Interviewer: The target is an acylphosphatase from Alphaproteobacteria: MPETAIHVYIEGRVQGVWFRGWTQKQAVKLGLSGWVRNLSDGRVEAVFAGEPAKVDTMLSLCRKGPPLARVDNITTSETDAPAGAGFETRPTT

The starting nanobody is: QVQLVESGGGLVQPGRSLRLSCAASGYISKFFRMAWYRQAPGKQRELVASIFDNGLPEYADSVKGRFTISRDNGKNTVYLQMNSLKPEDTAVYYCNVGWHSYWGQGTQVTVSS

Co-folded model of the target and the binder:
């Protein structure tokens, strides 16, 4: 059972740069569950759930993002872990 | 393994200041989030302040304007400057890194006449 779940909004040049695919790959490597999606306002939204140290590591990775991204801001809040295992990409809303 | 060493607590009069320090050691050299929590007798542990890897802080409403959190990433250390201390600030203060992963042993802060 995941110990910590963190909801984030990621702002900057973060769409059109393979952010969601990159995020899914990193989260799976770290053993995290949750999801990632683009928002129609240009932000990326995600929930990372799992071992707290691994969630913290994931957030540090998101500060850089994939090579073409420029991350200007990450807003975090604690949340409930999403139902289900694994890490998914959700549709843009 | 990550170990946290807290210092700077004590007994002071209302209106005075204290500065807490917490040094993290171990194989993890950088944390996205570092934080201070406190717990008064009979109460739940509560967030006092947190600070992110880019230096942006967040504060509980009860300490805004009086407390300042800061960090030195080169020393892997987080600080809490506590000014204008009030008796209601009396608590054990805990350093936390990695979103609840690692906790210090706590340092007592007592504010009384």
């Amino acid at each position: 059972m995941p110990e910590t779940a963190i909801h984030v909004y990621i702002e900057g040049r973060v769409q059109g740069v393979w952010f969601r695919g990159w995020t899914q790959k990193q989260a799976v490597k770290l053993g995290l569950s949750g999801w990632v999606r683009n928002l129609s306002d240009g932000r990326v939204e995600a929930v990372f759930a799992g071992e707290p140290a691994k969630v913290d590591t994931m957030l540090s990775l998101c500060r850089k993002g994939p090579p073409l991204a420029r991350v200007d801001n990450i807003t975090t809040s604690e949340t409930d872990a999403p139902a289900g295992a694994g890490f998914e990409t959700r549709p843009t809303t | 393994q990550v170990q946290l060493v807290e210092s700077g607590g004590g007994l002071v009069q209302p209106g005075r200041s204290l500065r807490l320090s917490c040094a993290a050691s171990g194989y993890i050299s950088k944390f996205f989030r570092m934080a201070w929590y406190r717990q008064a007798p009979g109460k739940q542990r509560e967030l006092v302040a947190s600070i992110f890897d880019n230096g942006l802080p967040e504060y509980a409403d009860s300490v805004k304007g009086r407390f300042t959190i800061s960090r030195d990433n080169g020393k892997n250390t987080v600080y809490l400057q506590m000014n204008s201390l009030k008796p209601e600030d009396t608590a054990v203060y805990y350093c936390n890194v990695g979103w609840h992963s690692y906790w210090g042993q706590g340092t007592q802060v007592t504010v009384s006449s």

Designer: All structures and binding effects here are predicted from modelled interfaces, not measured.

Interviewer: The first round is W99→F, numbering sequentially along each chain. W99, in the binder's CDR3, rests against the target's I6, D56, L59, T76 and E78. Does the edit do anything to binding at all?

Designer: Yes, it is predicted to weaken it, so W99 stays. Phenylalanine keeps I6, D56 and L59 but loses T76 and E78. The smaller ring probably cannot span the gap between the target's helix and that strand.

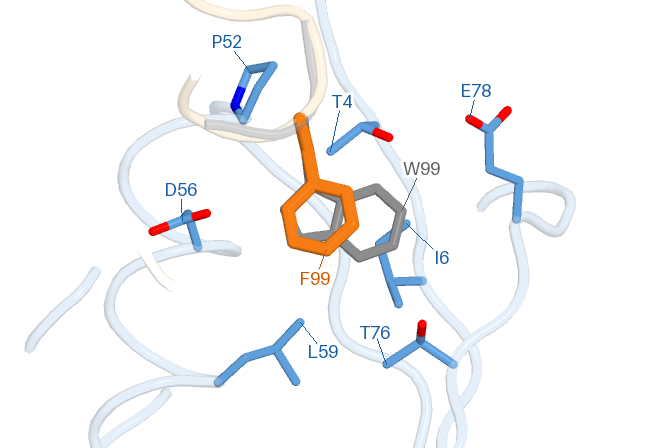
W99→F near target I6, D56, L59, T76 and E78, with the old side chain gray, the new one orange and target residues blue. These views use one predicted model apiece and draw its polar contacts as dashes; the text counts only contacts that most of the models share.

Interviewer: Next is F52→M/D53→G in CDR2. F52 grazes the target's R63 and T76, while D53 forms a salt bridge with R63. Should I expect a boost?

Designer: No, expect a steep decline, and neither edit is kept. The variant has no reliable modelled pose. Glycine cannot pair with arginine's charge, a plausible cause, but the methionine may contribute too.

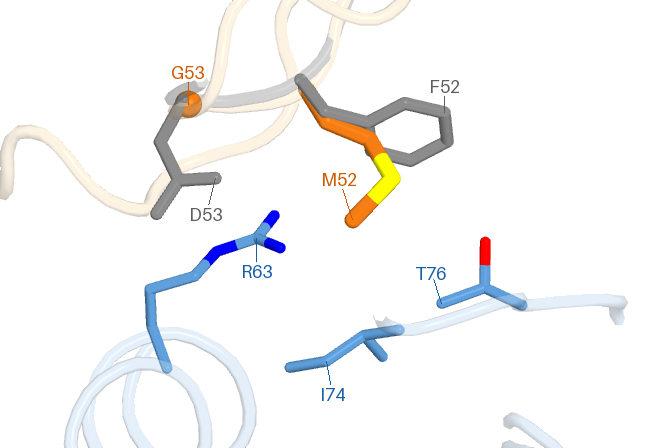
F52→M/D53→G laid onto the parent's pose, near target R63, I74 and T76.

Interviewer: Take F31→T/G98→A. In CDR1, F31 brushes the target's D56 and S60; in CDR3, G98 lightly touches P52, A53 and D56. What happens to binding?

Designer: It likely goes down, so the parent sequence stands. T31 remains peripheral and A98 settles against P52, but the binder's W99 loses E78 and its S101 stops packing against A53. The added methyl may nudge CDR3, though I cannot separate the edits.

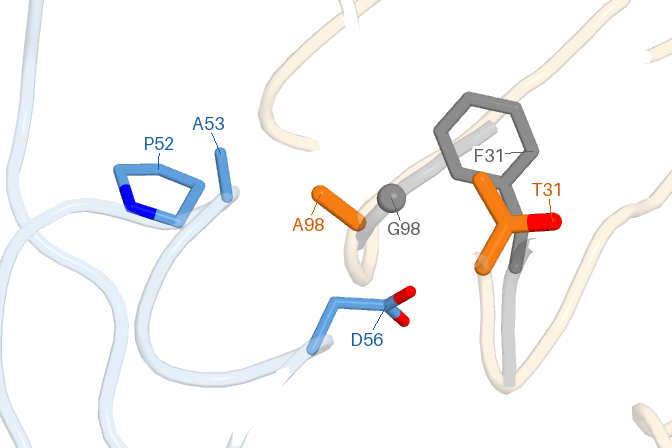
F31→T/G98→A near target P52, A53 and D56.

Interviewer: Imagine a version that differs only by F52→T, replacing the ring that grazes the target's R63 and T76. How would its affinity compare?

Designer: Its predicted affinity is higher, making it the new parent sequence. T52 only skims R63, but the binder's N54 gains a hydrogen bond to that arginine, while F32 stops packing against it. Removing the bulky ring may let R63 settle toward CDR2's polar groups.

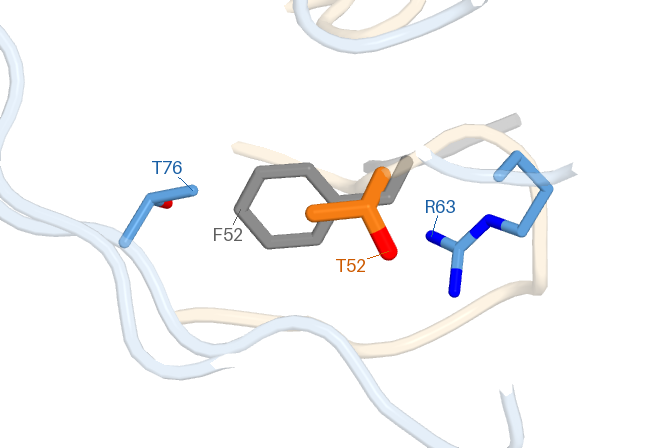
F52→T near target R63 and T76.

Interviewer: In CDR3, S101 lies against the target's A53 and hydrogen-bonds to its backbone. Does S101→P sacrifice binding strength?

Designer: Yes, a great deal of predicted strength, so it is dropped. Proline meets the target's P2 instead of A53. The binder's W99 loses D56, and H100 loses its hydrogen bond to the target's E78. Proline's constrained backbone probably distorts the loop.

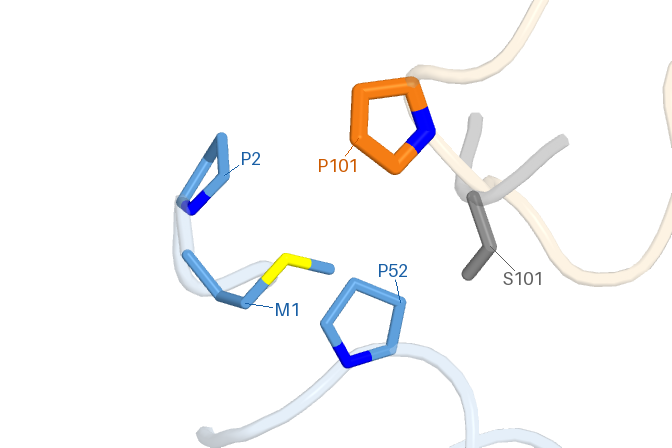
S101→P near target M1, P2 and P52, with the old binder laid onto the new pose.

Interviewer: Now F32→A/W99→H. F32, in CDR1, covers the target's L59, I74 and T76, and its backbone hydrogen-bonds to D56. W99 spans I6, D56, L59, T76 and E78. Would this hurt the binder's grip?

Designer: Yes, the predicted grip is far weaker, and both edits are discarded. No dependable pose emerges. Shrinking both aromatics probably strips the cover from the target's hydrophobic patch, though each edit's share is unknown.

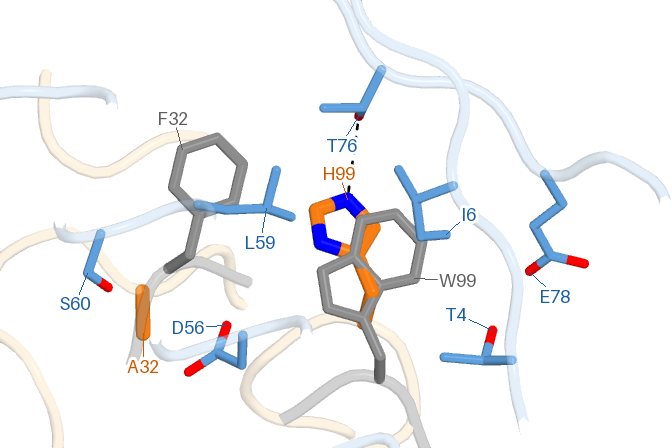
F32→A/W99→H near target I6, D56, L59, S60, T76 and E78.

Interviewer: Y102, in CDR3, makes only glancing contact with the target's A53. Does Y102→I do anything to binding?

Designer: Yes, it weakens it in the prediction, so tyrosine stays. Isoleucine has no lasting target contact. The binder's W99 gains a hydrogen bond to D56, but S101 shifts to P52 and loses both its packing and hydrogen bond at A53. Tyrosine may help position the loop.

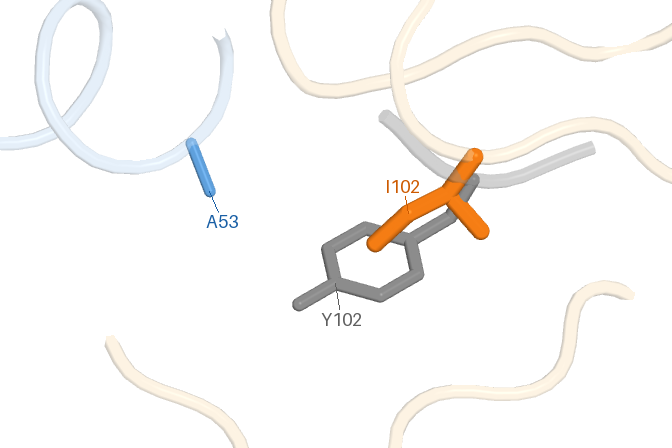
Y102→I near target A53.

Interviewer: Then comes S101→A, changing the serine that lies against the target's A53 and bonds to its backbone. Should I expect a boost?

Designer: Yes, a boost is likely, and A101 joins the parent sequence. The hydrogen bond disappears, but alanine nestles against both P52 and A53. Those target side chains are small and nonpolar, so a methyl probably suits them better than a hydroxyl that must shed water.

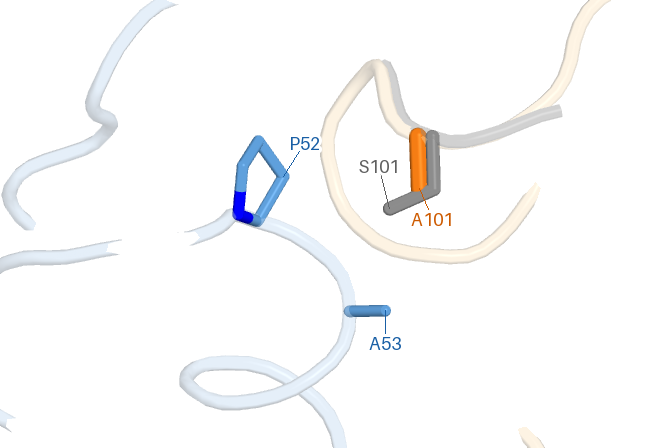
S101→A near target P52 and A53.

Interviewer: R33, in CDR1, hydrogen-bonds through its backbone to the target's D56. What happens to binding with R33→E?

Designer: It likely falls sharply, so R33 is retained. The variant finds no convincing pose. Glutamate could make the same backbone bond, but it brings negative charge near D56, and repulsion is a reasonable explanation.

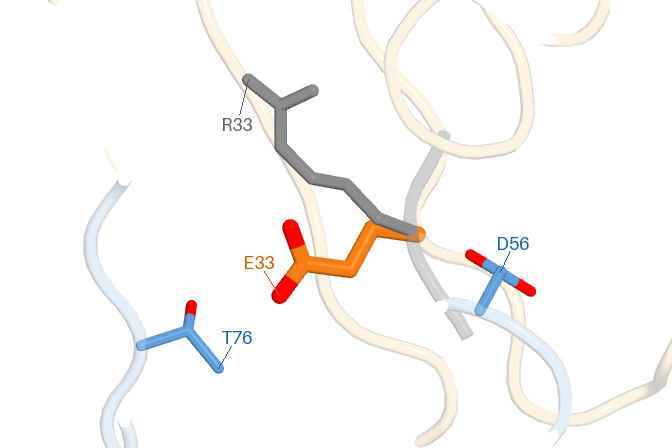
R33→E laid onto the parent's pose, near target D56 and T76.

Interviewer: Imagine F32→T/H100→Y. F32 covers the target's L59, I74 and T76, with backbone bonds to D56 and S60. H100 hydrogen-bonds to E78. How would affinity compare?

Designer: Computed affinity is much lower, so the parent sequence is unchanged. The binder shifts, leaving T32 just brushing D56 and S60. Y100 meets I6, T76 and E78 and hydrogen-bonds to T76, while the binder's F31 gains S60, R63 and K64. However, R33 loses its bond to D56, and W99 loses I6 and E78. The new contacts apparently cannot replace the original fit, though either edit could be responsible.

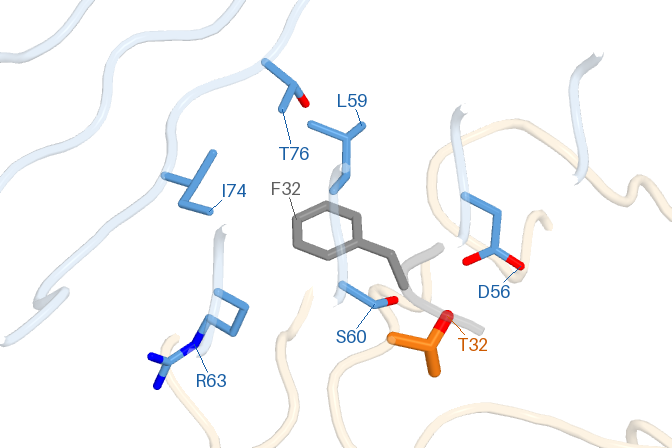
The F32→T edit near target D56, L59, S60, R63, I74 and T76.

Interviewer: W99→F returns, now alongside T52 and A101. Tryptophan still touches the target's I6, D56, L59, T76 and E78. Does it sacrifice binding strength here?

Designer: No, predicted strength is about preserved, but without a gain W99 stays. Phenylalanine again keeps I6, D56 and L59 and loses T76 and E78. These contacts do not explain the difference from round one. The value of tryptophan's extra reach may depend on the surrounding sequence.

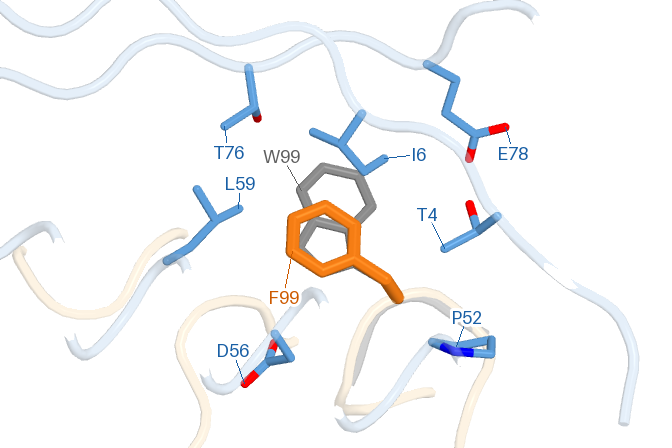
W99→F near target I6, D56, L59, T76 and E78.

Interviewer: A101 sits against the target's P52 and A53. Would A101→G hurt the grip?

Designer: Yes, it is expected to weaken binding, so alanine remains. Glycine only grazes M1 and P52, although the binder's F32 regains R63. Losing the methyl probably leaves that nonpolar spot uncovered and may loosen the loop.

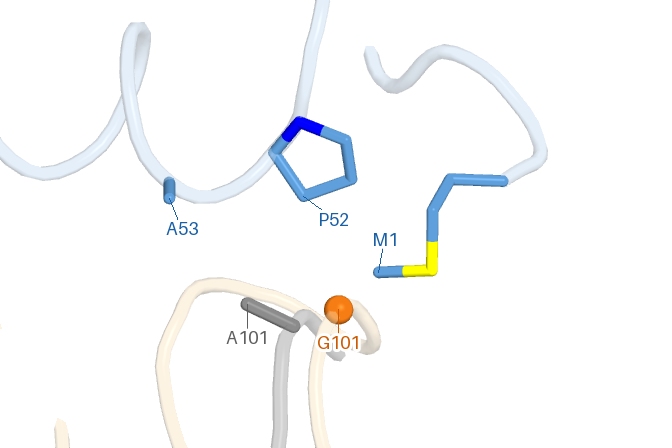
A101→G near target M1, P52 and A53.

Interviewer: The binder's D53 forms a salt bridge with the target's R63. Does D53→N do anything to binding?

Designer: Yes, modelled binding weakens, and aspartate is kept. Asparagine merely brushes S60 and R63, and the neighbouring N54 loses its hydrogen bond to R63. With the shape so similar, the negative charge is probably what holds the arginine in place.

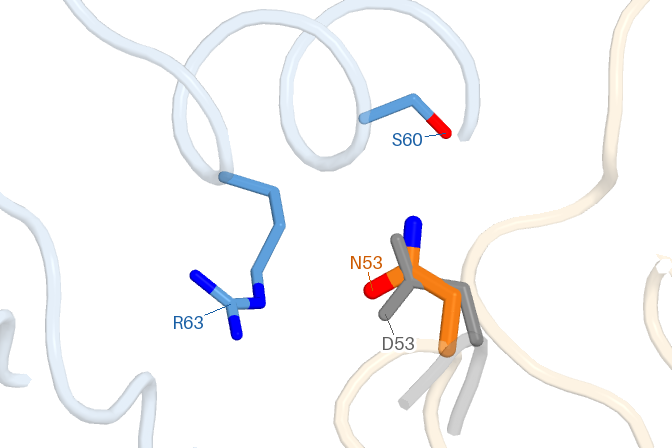
D53→N near target S60 and R63.

Interviewer: In CDR1, S29 has no persistent target contact, and K30 just reaches the target's D56. Should I expect S29→G/K30→T to boost binding?

Designer: Yes, a boost is predicted, and both edits enter the parent sequence. G29 still makes no steady contact, but T30's backbone hydrogen-bonds to the target's S60. Glycine's flexibility, threonine's shorter side chain or both may let the loop approach the helix.

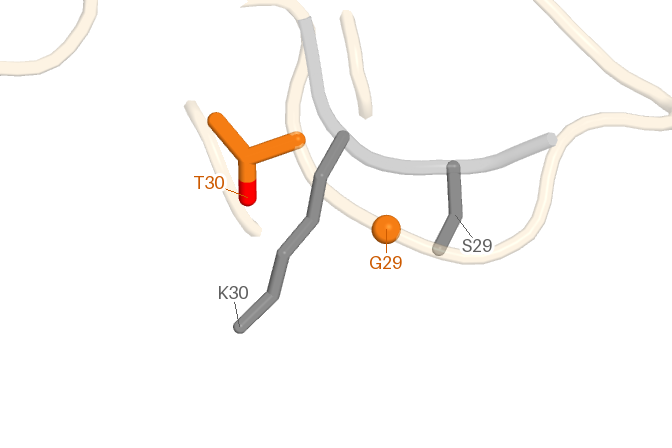
S29→G/K30→T, with no target residue close enough to be drawn.

Interviewer: Consider F31→T/Y102→W. F31 skims the target's D56 and S60, and Y102 now rests on A53. What happens to binding?

Designer: It likely drops a long way, so neither is adopted. The new residues touch the same partners, so the contacts do not explain it. F31→T also appears in round three's predicted decline, but never alone, so I cannot assign blame.

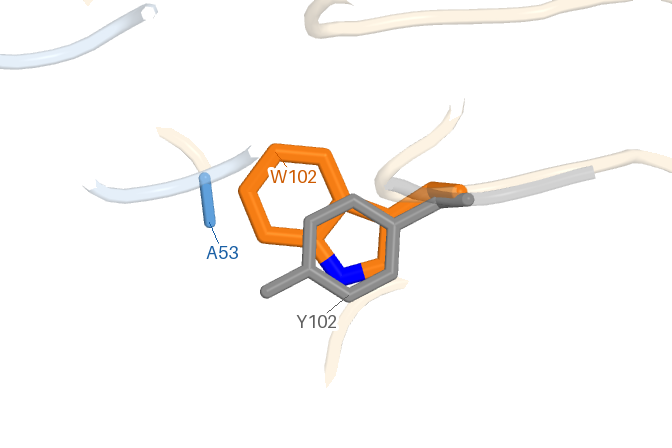
The Y102→W edit near target A53.

Interviewer: Imagine only A101→W, replacing the alanine against the target's P52 and A53. How would affinity compare?

Designer: Predicted affinity is far lower, and A101 stays. Tryptophan reaches P2, E3 and P52 and bonds to E3's backbone, while the binder's Y27 gains packing and a hydrogen bond at A53. But R33 and W99 both lose D56, and Y102 loses A53. The large ring probably pushes the binder out of its seat.

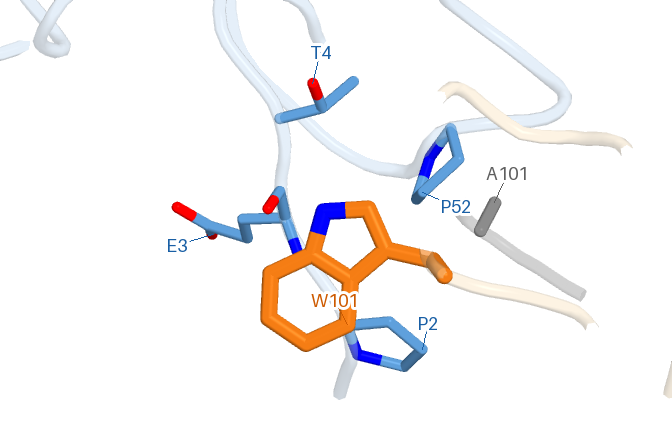
A101→W near target P2, E3, T4 and P52, with the old binder laid onto the new pose.

Interviewer: Which design comes out best overall?

Designer: The one carrying S29→G/K30→T/F52→T/S101→A, which has a confidently modelled interface and is predicted to bind far better than the start: QVQLVESGGGLVQPGRSLRLSCAASGYIGTFFRMAWYRQAPGKQRELVASITDNGLPEYADSVKGRFTISRDNGKNTVYLQMNSLKPEDTAVYYCNVGWHAYWGQGTQVTVSS

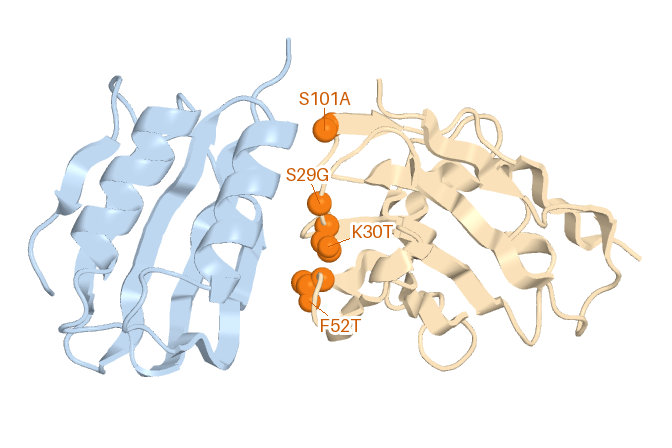
The final complex, with the target pale blue, the binder pale orange and side chains that differ from the start as orange spheres.

Interviewer: What does this target want from a binder?

Designer: The predictions favor aromatics at binder positions 32 and 99, covering the target's I6, L59, I74 and T76. Tryptophan is the safer choice at 99, although phenylalanine can match it in one background. Around that core they favor polar anchors: the backbones of binder residues 32 and 33 bonded to the target's D56, T30's backbone to S60, and H100 to E78. The target's R63 is best served by a negative charge at binder position 53, supported by N54, with threonine preferred over phenylalanine at 52. Its P52 and A53 suit alanine at binder position 101, with tyrosine beside it at 102.

The predictions argue against glutamate at binder position 33, a neutral residue at 53, isoleucine at 102 and shrinking both core aromatics together. At 101, glycine seems too small, proline too restrictive and tryptophan too large. New contacts at the edge are not expected to pay when they cost the binder its contacts with the target's D56.